Student: The target is the LTD domain of the Caenorhabditis elegans intermediate filament protein ifa-1: SRQSFQRSAKGNVSIHEASPDGKFIVLQNTHRAKDEAIGEWKLKRRIDGKRENVYTLPRDFVLRAGKTLKIFARNQGVASPPDQLVYDAEDSFGSGNNVQTILFNKEGEERATHIQRQ

The starting design is a 73-residue minibinder: GIGKELNVIFNDKPVFARLVDVEKDDEFVTLFFHVLSDPKQPDRTIIVKTPNGSILVPQGGKIRELSLEEVLA

Where do they meet?

Tutor: Binder strand 4 pairs with a target strand, backbone to backbone, through Thr45, Ile47 and Lys49 opposite target Ala9, Arg7 and Phe5. Alongside, binder Phe10 lies across target Gln6, Arg7, Ser8, Thr113 and Ile115, while binder Asn11 and Asp12 add polar contacts. All structures and outcomes here are computed, not measured. Each design is compared with the best so far, called the reference.

Student: What happens on changing binder arginine 44 to leucine?

Tutor: It gives a better predicted binder, which becomes the reference. This loop residue gives up its hydrogen bond to target Ser8 and now only grazes Ser8, Ala9 and Lys10. The binder also shifts, moving its Phe10 from target Gln6 and Arg7 toward Lys10, Glu110 and Arg111, so the gain may lie in the new placement.

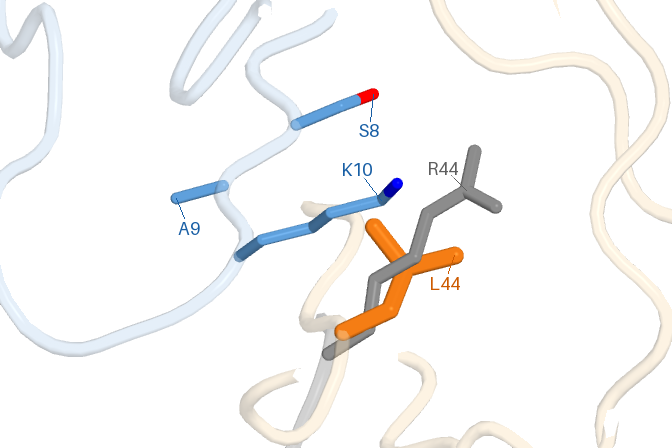
Arginine 44 to leucine, with the old side chain gray, the new one orange, and target Ser8, Ala9 and Lys10 blue. Throughout, dashed lines are the polar contacts of just the one model drawn; a bond that most other predictions lack is treated as absent in the text.

Student: And leucine 56 to phenylalanine, in strand 5?

Tutor: That is expected to reduce affinity, so Leu56 stays. Leucine rests against target Phe5, Gln6 and Ile115 and makes a backbone hydrogen bond to Gln6. Phenylalanine keeps only the packing against Gln6, suggesting that the rigid ring fits less well.

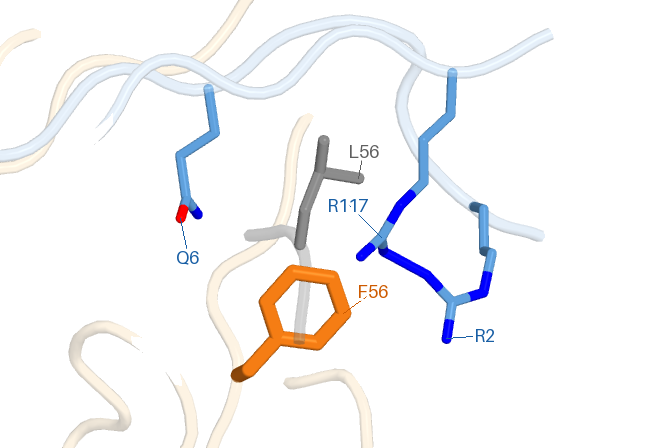
Leucine 56 to phenylalanine, the old binder laid onto the new pose, with target Arg2, Gln6 and Arg117.

Student: What about glutamine 41 to asparagine together with leucine 44 to arginine?

Tutor: The pair is predicted to be advantageous and is carried forward. In the binder loop, Gln41 hydrogen-bonds to target Lys10, whereas Asn41 leans on it and bonds to target Arg111. Arg44 regains target Ser8, and the binder shifts, returning Phe10 to target Gln6 and Arg7. Only Asn41 now differs from the start, so the shorter amide appears helpful, at least alongside Arg44.

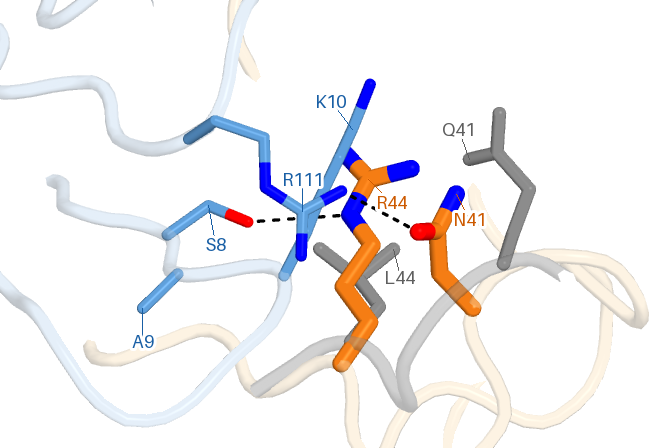
Glutamine 41 to asparagine and leucine 44 to arginine, with target Ser8, Ala9, Lys10 and Arg111.

Student: How does threonine 45 to serine fare?

Tutor: Predicted affinity hardly moves, and the reference stands. Both residues hold target Ser8 and Ala9 through the backbone, which presumably has no need of threonine's methyl group.

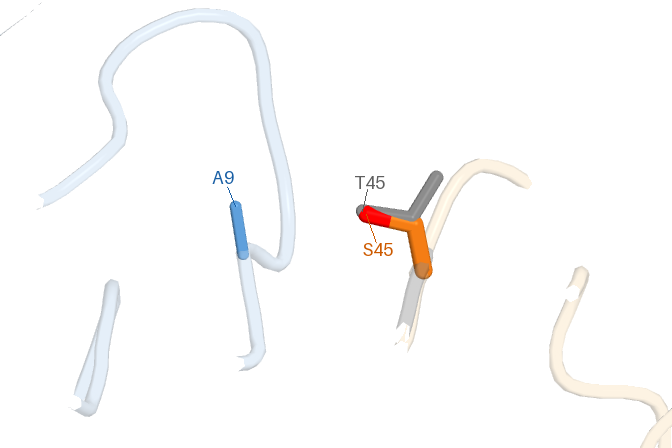
Threonine 45 to serine, with target Ala9.

Student: Suppose we combine phenylalanine 10 to tyrosine with valine 48 to isoleucine?

Tutor: Together they are predicted to be tolerated, without gain, and neither is kept. Tyr10, in strand 1, retains most of the ring's packing and hydrogen-bonds to target Thr113 and the Ser8 backbone. Ile48, like valine, only skims target Phe5 and Gln6. Binder Asn11 loses its bond to target Gln100, so gains and losses may cancel.

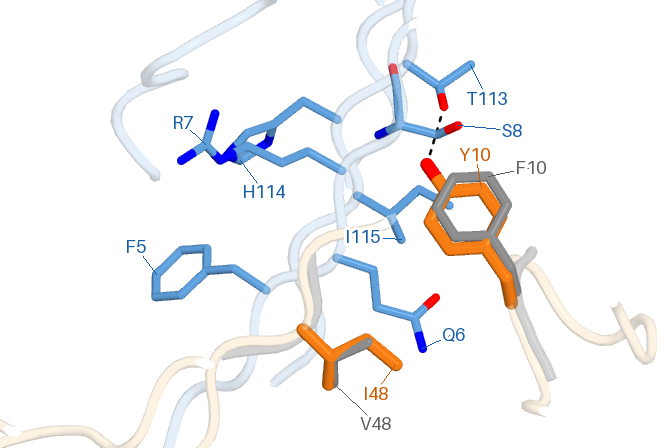
Phenylalanine 10 to tyrosine and valine 48 to isoleucine, with target Phe5 through Ser8 and Thr113 through Ile115.

Student: What does isoleucine 47 to glutamate do?

Tutor: It makes a poorer predicted binder and is dropped. Glutamate keeps isoleucine's backbone pairing and packing with target Arg7 and adds a salt bridge to it. However, binder Phe28 leaves target Phe5, and binder Thr50 leaves target Ser4. Those losses, or the cost of stripping water from a charge, may outweigh the attraction.

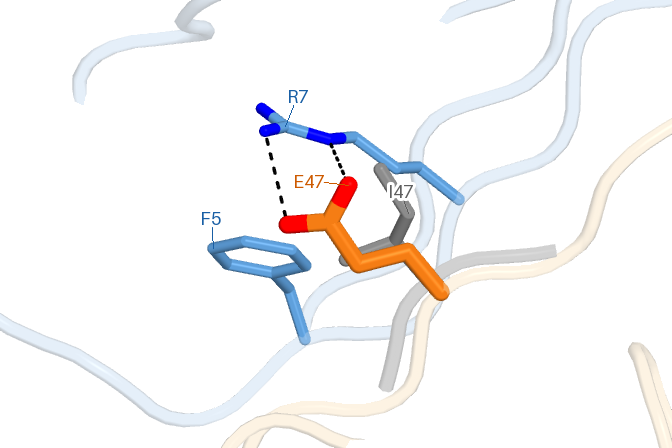
Isoleucine 47 to glutamate, with target Phe5 and Arg7.

Student: And isoleucine 47 to serine?

Tutor: This is expected to enhance affinity slightly, and it becomes the reference. The backbone pairing holds, and a hydrogen bond to target Arg7 replaces the packing, so a small hydroxyl side chain may suit this spot. Other contacts change too: binder Asn11 gains target Arg117 and binder Ile46 meets target Ser8, while binder Asn41 releases target Arg111.

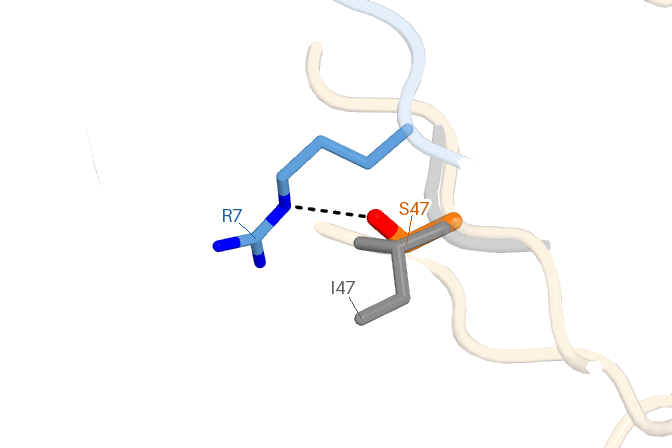
Isoleucine 47 to serine, with target Arg7.

Student: How about serine 47 to threonine?

Tutor: It is probably a poorer predicted binder, so Ser47 remains. Threonine presses against target Arg7, as isoleucine does, without serine's extra hydrogen bond, and the contacts just gained by binder Asn11 and Ile46 disappear. Branching next to the backbone may be unwelcome here.

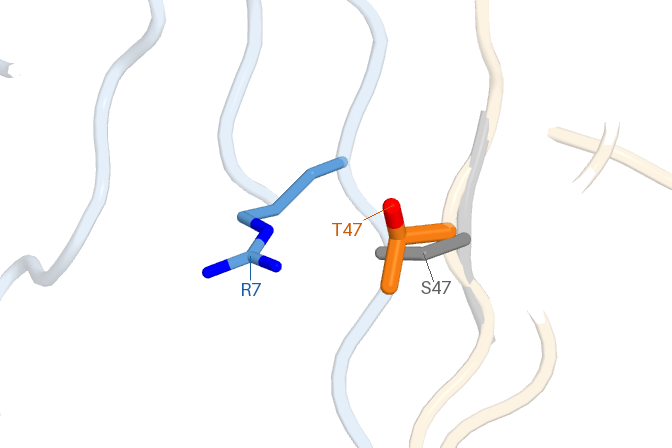
Serine 47 to threonine, with target Arg7.

Student: What comes of asparagine 52 to aspartate?

Tutor: A slight advantage is predicted, and Asp52 joins the reference. Asparagine in this loop has no lasting contact with the target, while the similarly sized but negative aspartate forms a salt bridge with target Arg2.

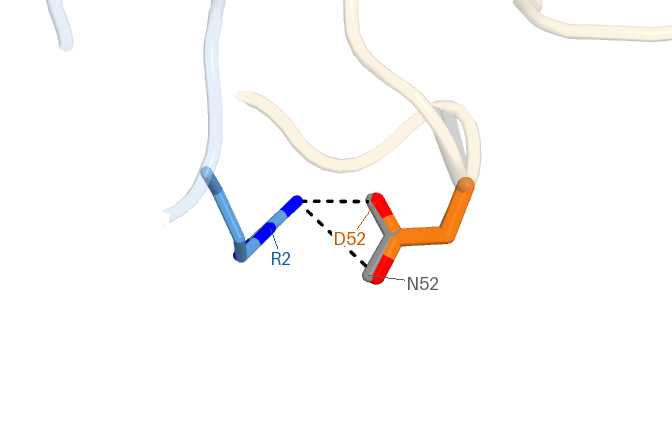
Asparagine 52 to aspartate, with target Arg2.

Student: And asparagine 11 to phenylalanine?

Tutor: That is predicted to be severely damaging, so Asn11 stays. The backbone bond to target Gln6 and the contact with Ile115 survive, but the ring cannot replace the amide's hydrogen bonds to target Gln100 and Arg117. This loop position seems to need a compact polar group.

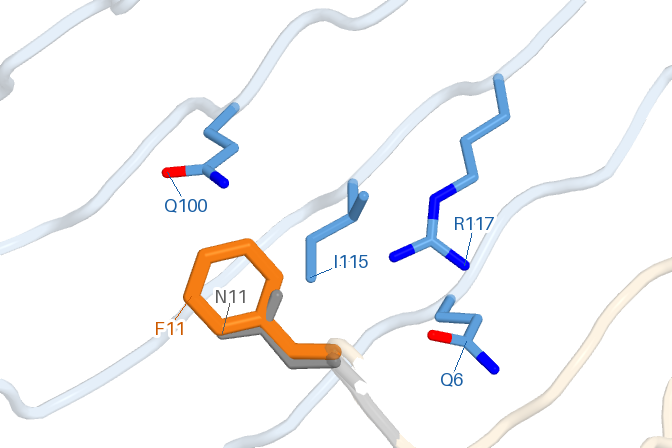
Asparagine 11 to phenylalanine, with target Gln6, Gln100, Ile115 and Arg117.

Student: What about valine 48 to phenylalanine?

Tutor: The design is a better predicted binder and takes over as the reference. Valine scarcely reaches the target from strand 4, whereas the ring lies against target Gln6. Binder Pro51 also meets target Arg2, although binder Ile9 loses its backbone bond to Gln6. The added packing may contribute.

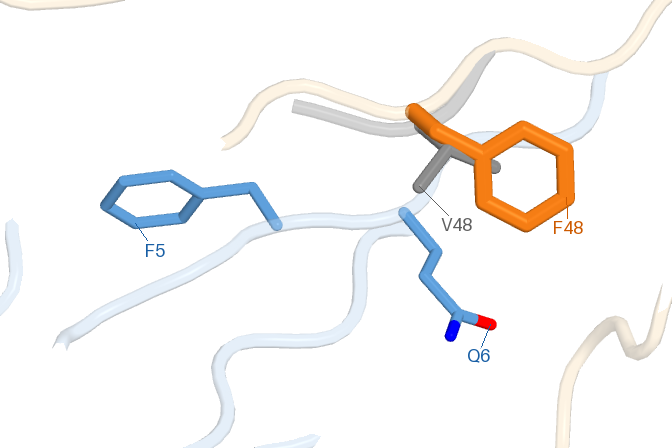
Valine 48 to phenylalanine, with target Phe5 and Gln6.

Student: In the same strand, what does isoleucine 46 to aspartate do?

Tutor: It is predicted to be neutral and is not adopted. Aspartate stays against target Ser8 and adds a hydrogen bond to it. That may be offset as binder Asn11 loses target Arg117, and binder Pro51 and Asp52 lose target Arg2.

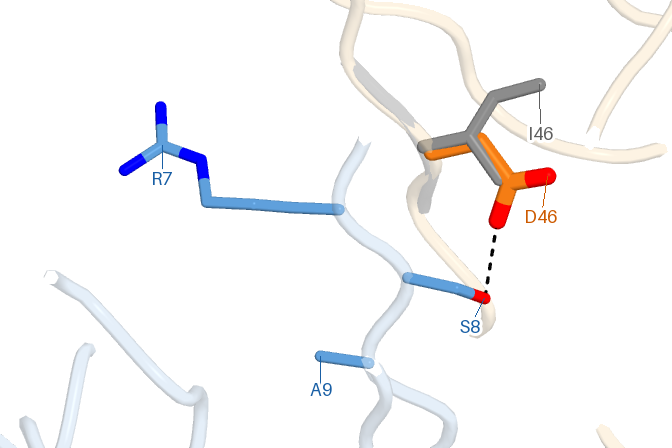
Isoleucine 46 to aspartate, with target Arg7, Ser8 and Ala9.

Student: And asparagine 41 to aspartate?

Tutor: Expected affinity is about the same, so Asn41 remains. Aspartate keeps the contact with target Lys10 and adds salt bridges to Lys10 and Arg111. Surface salt bridges often yield little because water competes for the charges, which could apply here.

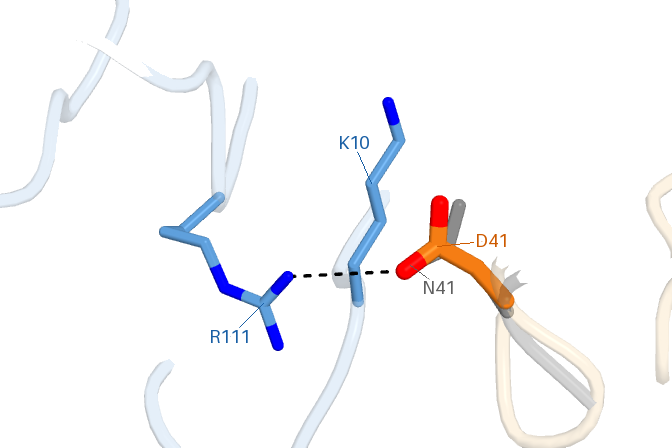
Asparagine 41 to aspartate, with target Lys10 and Arg111.

Student: How does arginine 44 to leucine fare in this reference?

Tutor: Here it is predicted to be merely tolerated, and Arg44 is retained. Leucine again gives up the bond to target Ser8, while binder Asp43 settles against target Lys10 and Gly11. The earlier shift of the binder does not recur, which may be why the benefit does not either.

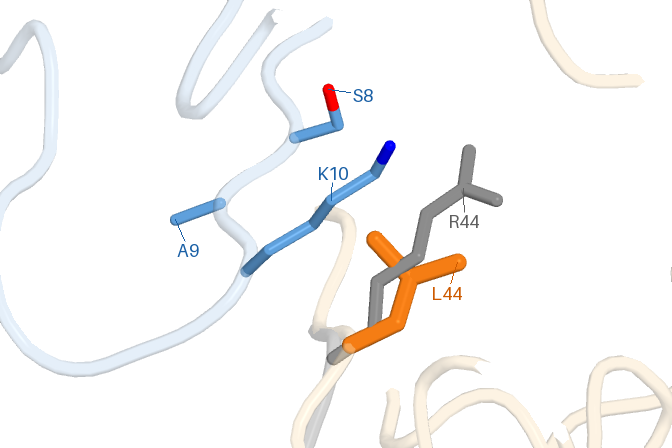
Arginine 44 to leucine, with target Ser8, Ala9 and Lys10.

Student: What of asparagine 11 to glutamine with threonine 45 to tyrosine?

Tutor: The combination is expected to reduce affinity and is set aside. Gln11 keeps target Gln6 and Ile115 but loses the bond to Arg117, while Tyr45 preserves the pairing with target Ala9. The longer amide may fit poorly, but neither substitution is tested alone.

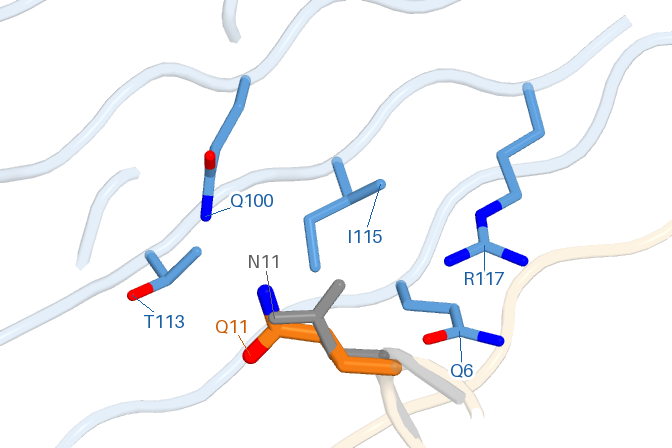
Asparagine 11 to glutamine, with target Gln6, Gln100, Thr113, Ile115 and Arg117.

Student: And aspartate 52 to glutamine?

Tutor: No real change in affinity is predicted, and Asp52 stays. The salt bridge to target Arg2 goes, as does binder Pro51's contact with that residue. This suggests the bridge is worth little, in keeping with its slight earlier benefit.

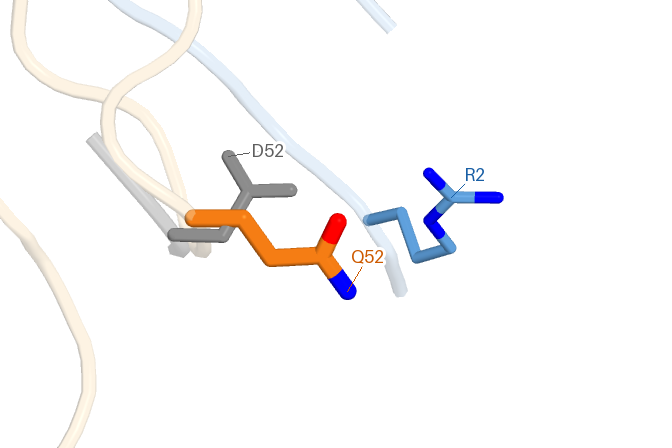
Aspartate 52 to glutamine, with target Arg2.

Student: What happens with phenylalanine 48 to alanine?

Tutor: It is an about equally good predicted binder, so the reference keeps Phe48. Alanine loses the packing against target Gln6, but binder Ile9 recovers its backbone bond there and binder Phe10 reaches target Thr113. The ring thus seems dispensable, and the contacts do not fully explain why alanine matches it when valine does not.

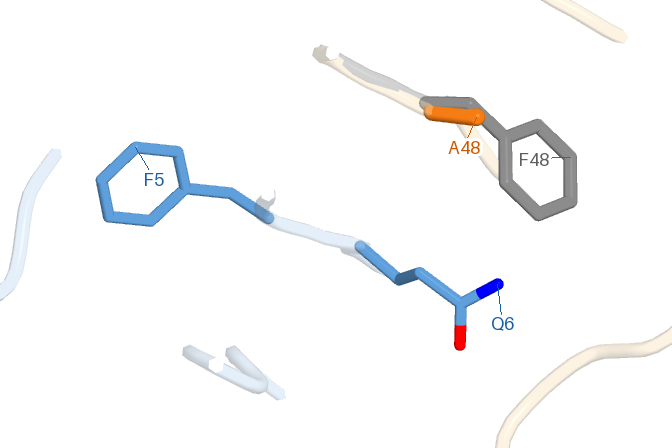
Phenylalanine 48 to alanine, with target Phe5 and Gln6.

Student: And phenylalanine 10 to valine?

Tutor: That is predicted to be damaging, and Phe10 is kept. The ring spans target Gln6, Arg7, Ser8 and Ile115, while valine only brushes Gln6. Binder Asn11 also loses target Ile115 and Arg117, so the ring may both cover this patch and position its neighbour.

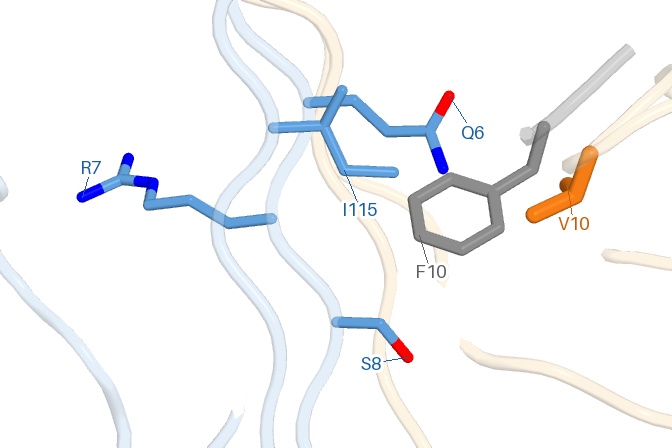
Phenylalanine 10 to valine, with target Gln6, Arg7, Ser8 and Ile115.

Student: Which design is best overall?

Tutor: The one carrying Asn41, Ser47, Phe48 and Asp52, a far better predicted binder than the start, with a confidently modelled interface: GIGKELNVIFNDKPVFARLVDVEKDDEFVTLFFHVLSDPKNPDRTISFKTPDGSILVPQGGKIRELSLEEVLA

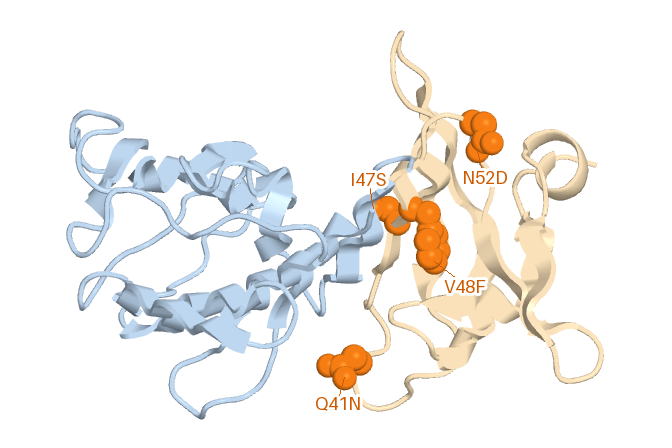
The whole final complex, target pale blue and binder pale orange, with side chains that differ from the start as orange spheres.

Student: So what does this target want from a binder?

Tutor: The predictions favor a strand that pairs through binder positions 45, 47 and 49 with target Ala9, Arg7 and Phe5. Beside it, they favor an aromatic ring at binder position 10 over target Gln6 to Ser8 and Ile115, and asparagine at 11 within reach of target Arg117. On the binder, serine is slightly preferred at 47, asparagine beats glutamine at 41, and phenylalanine beats valine at 48, though aspartate at 41 or alanine at 48 does about as well. Aspartate at 52 offers a small benefit at most, and the choice at 44 depends on context.

They disfavor valine at binder position 10, phenylalanine at 11 or 56, and glutamate or probably threonine at 47. Although the site is rich in arginine and lysine, adding acidic partners does not reliably improve predicted affinity.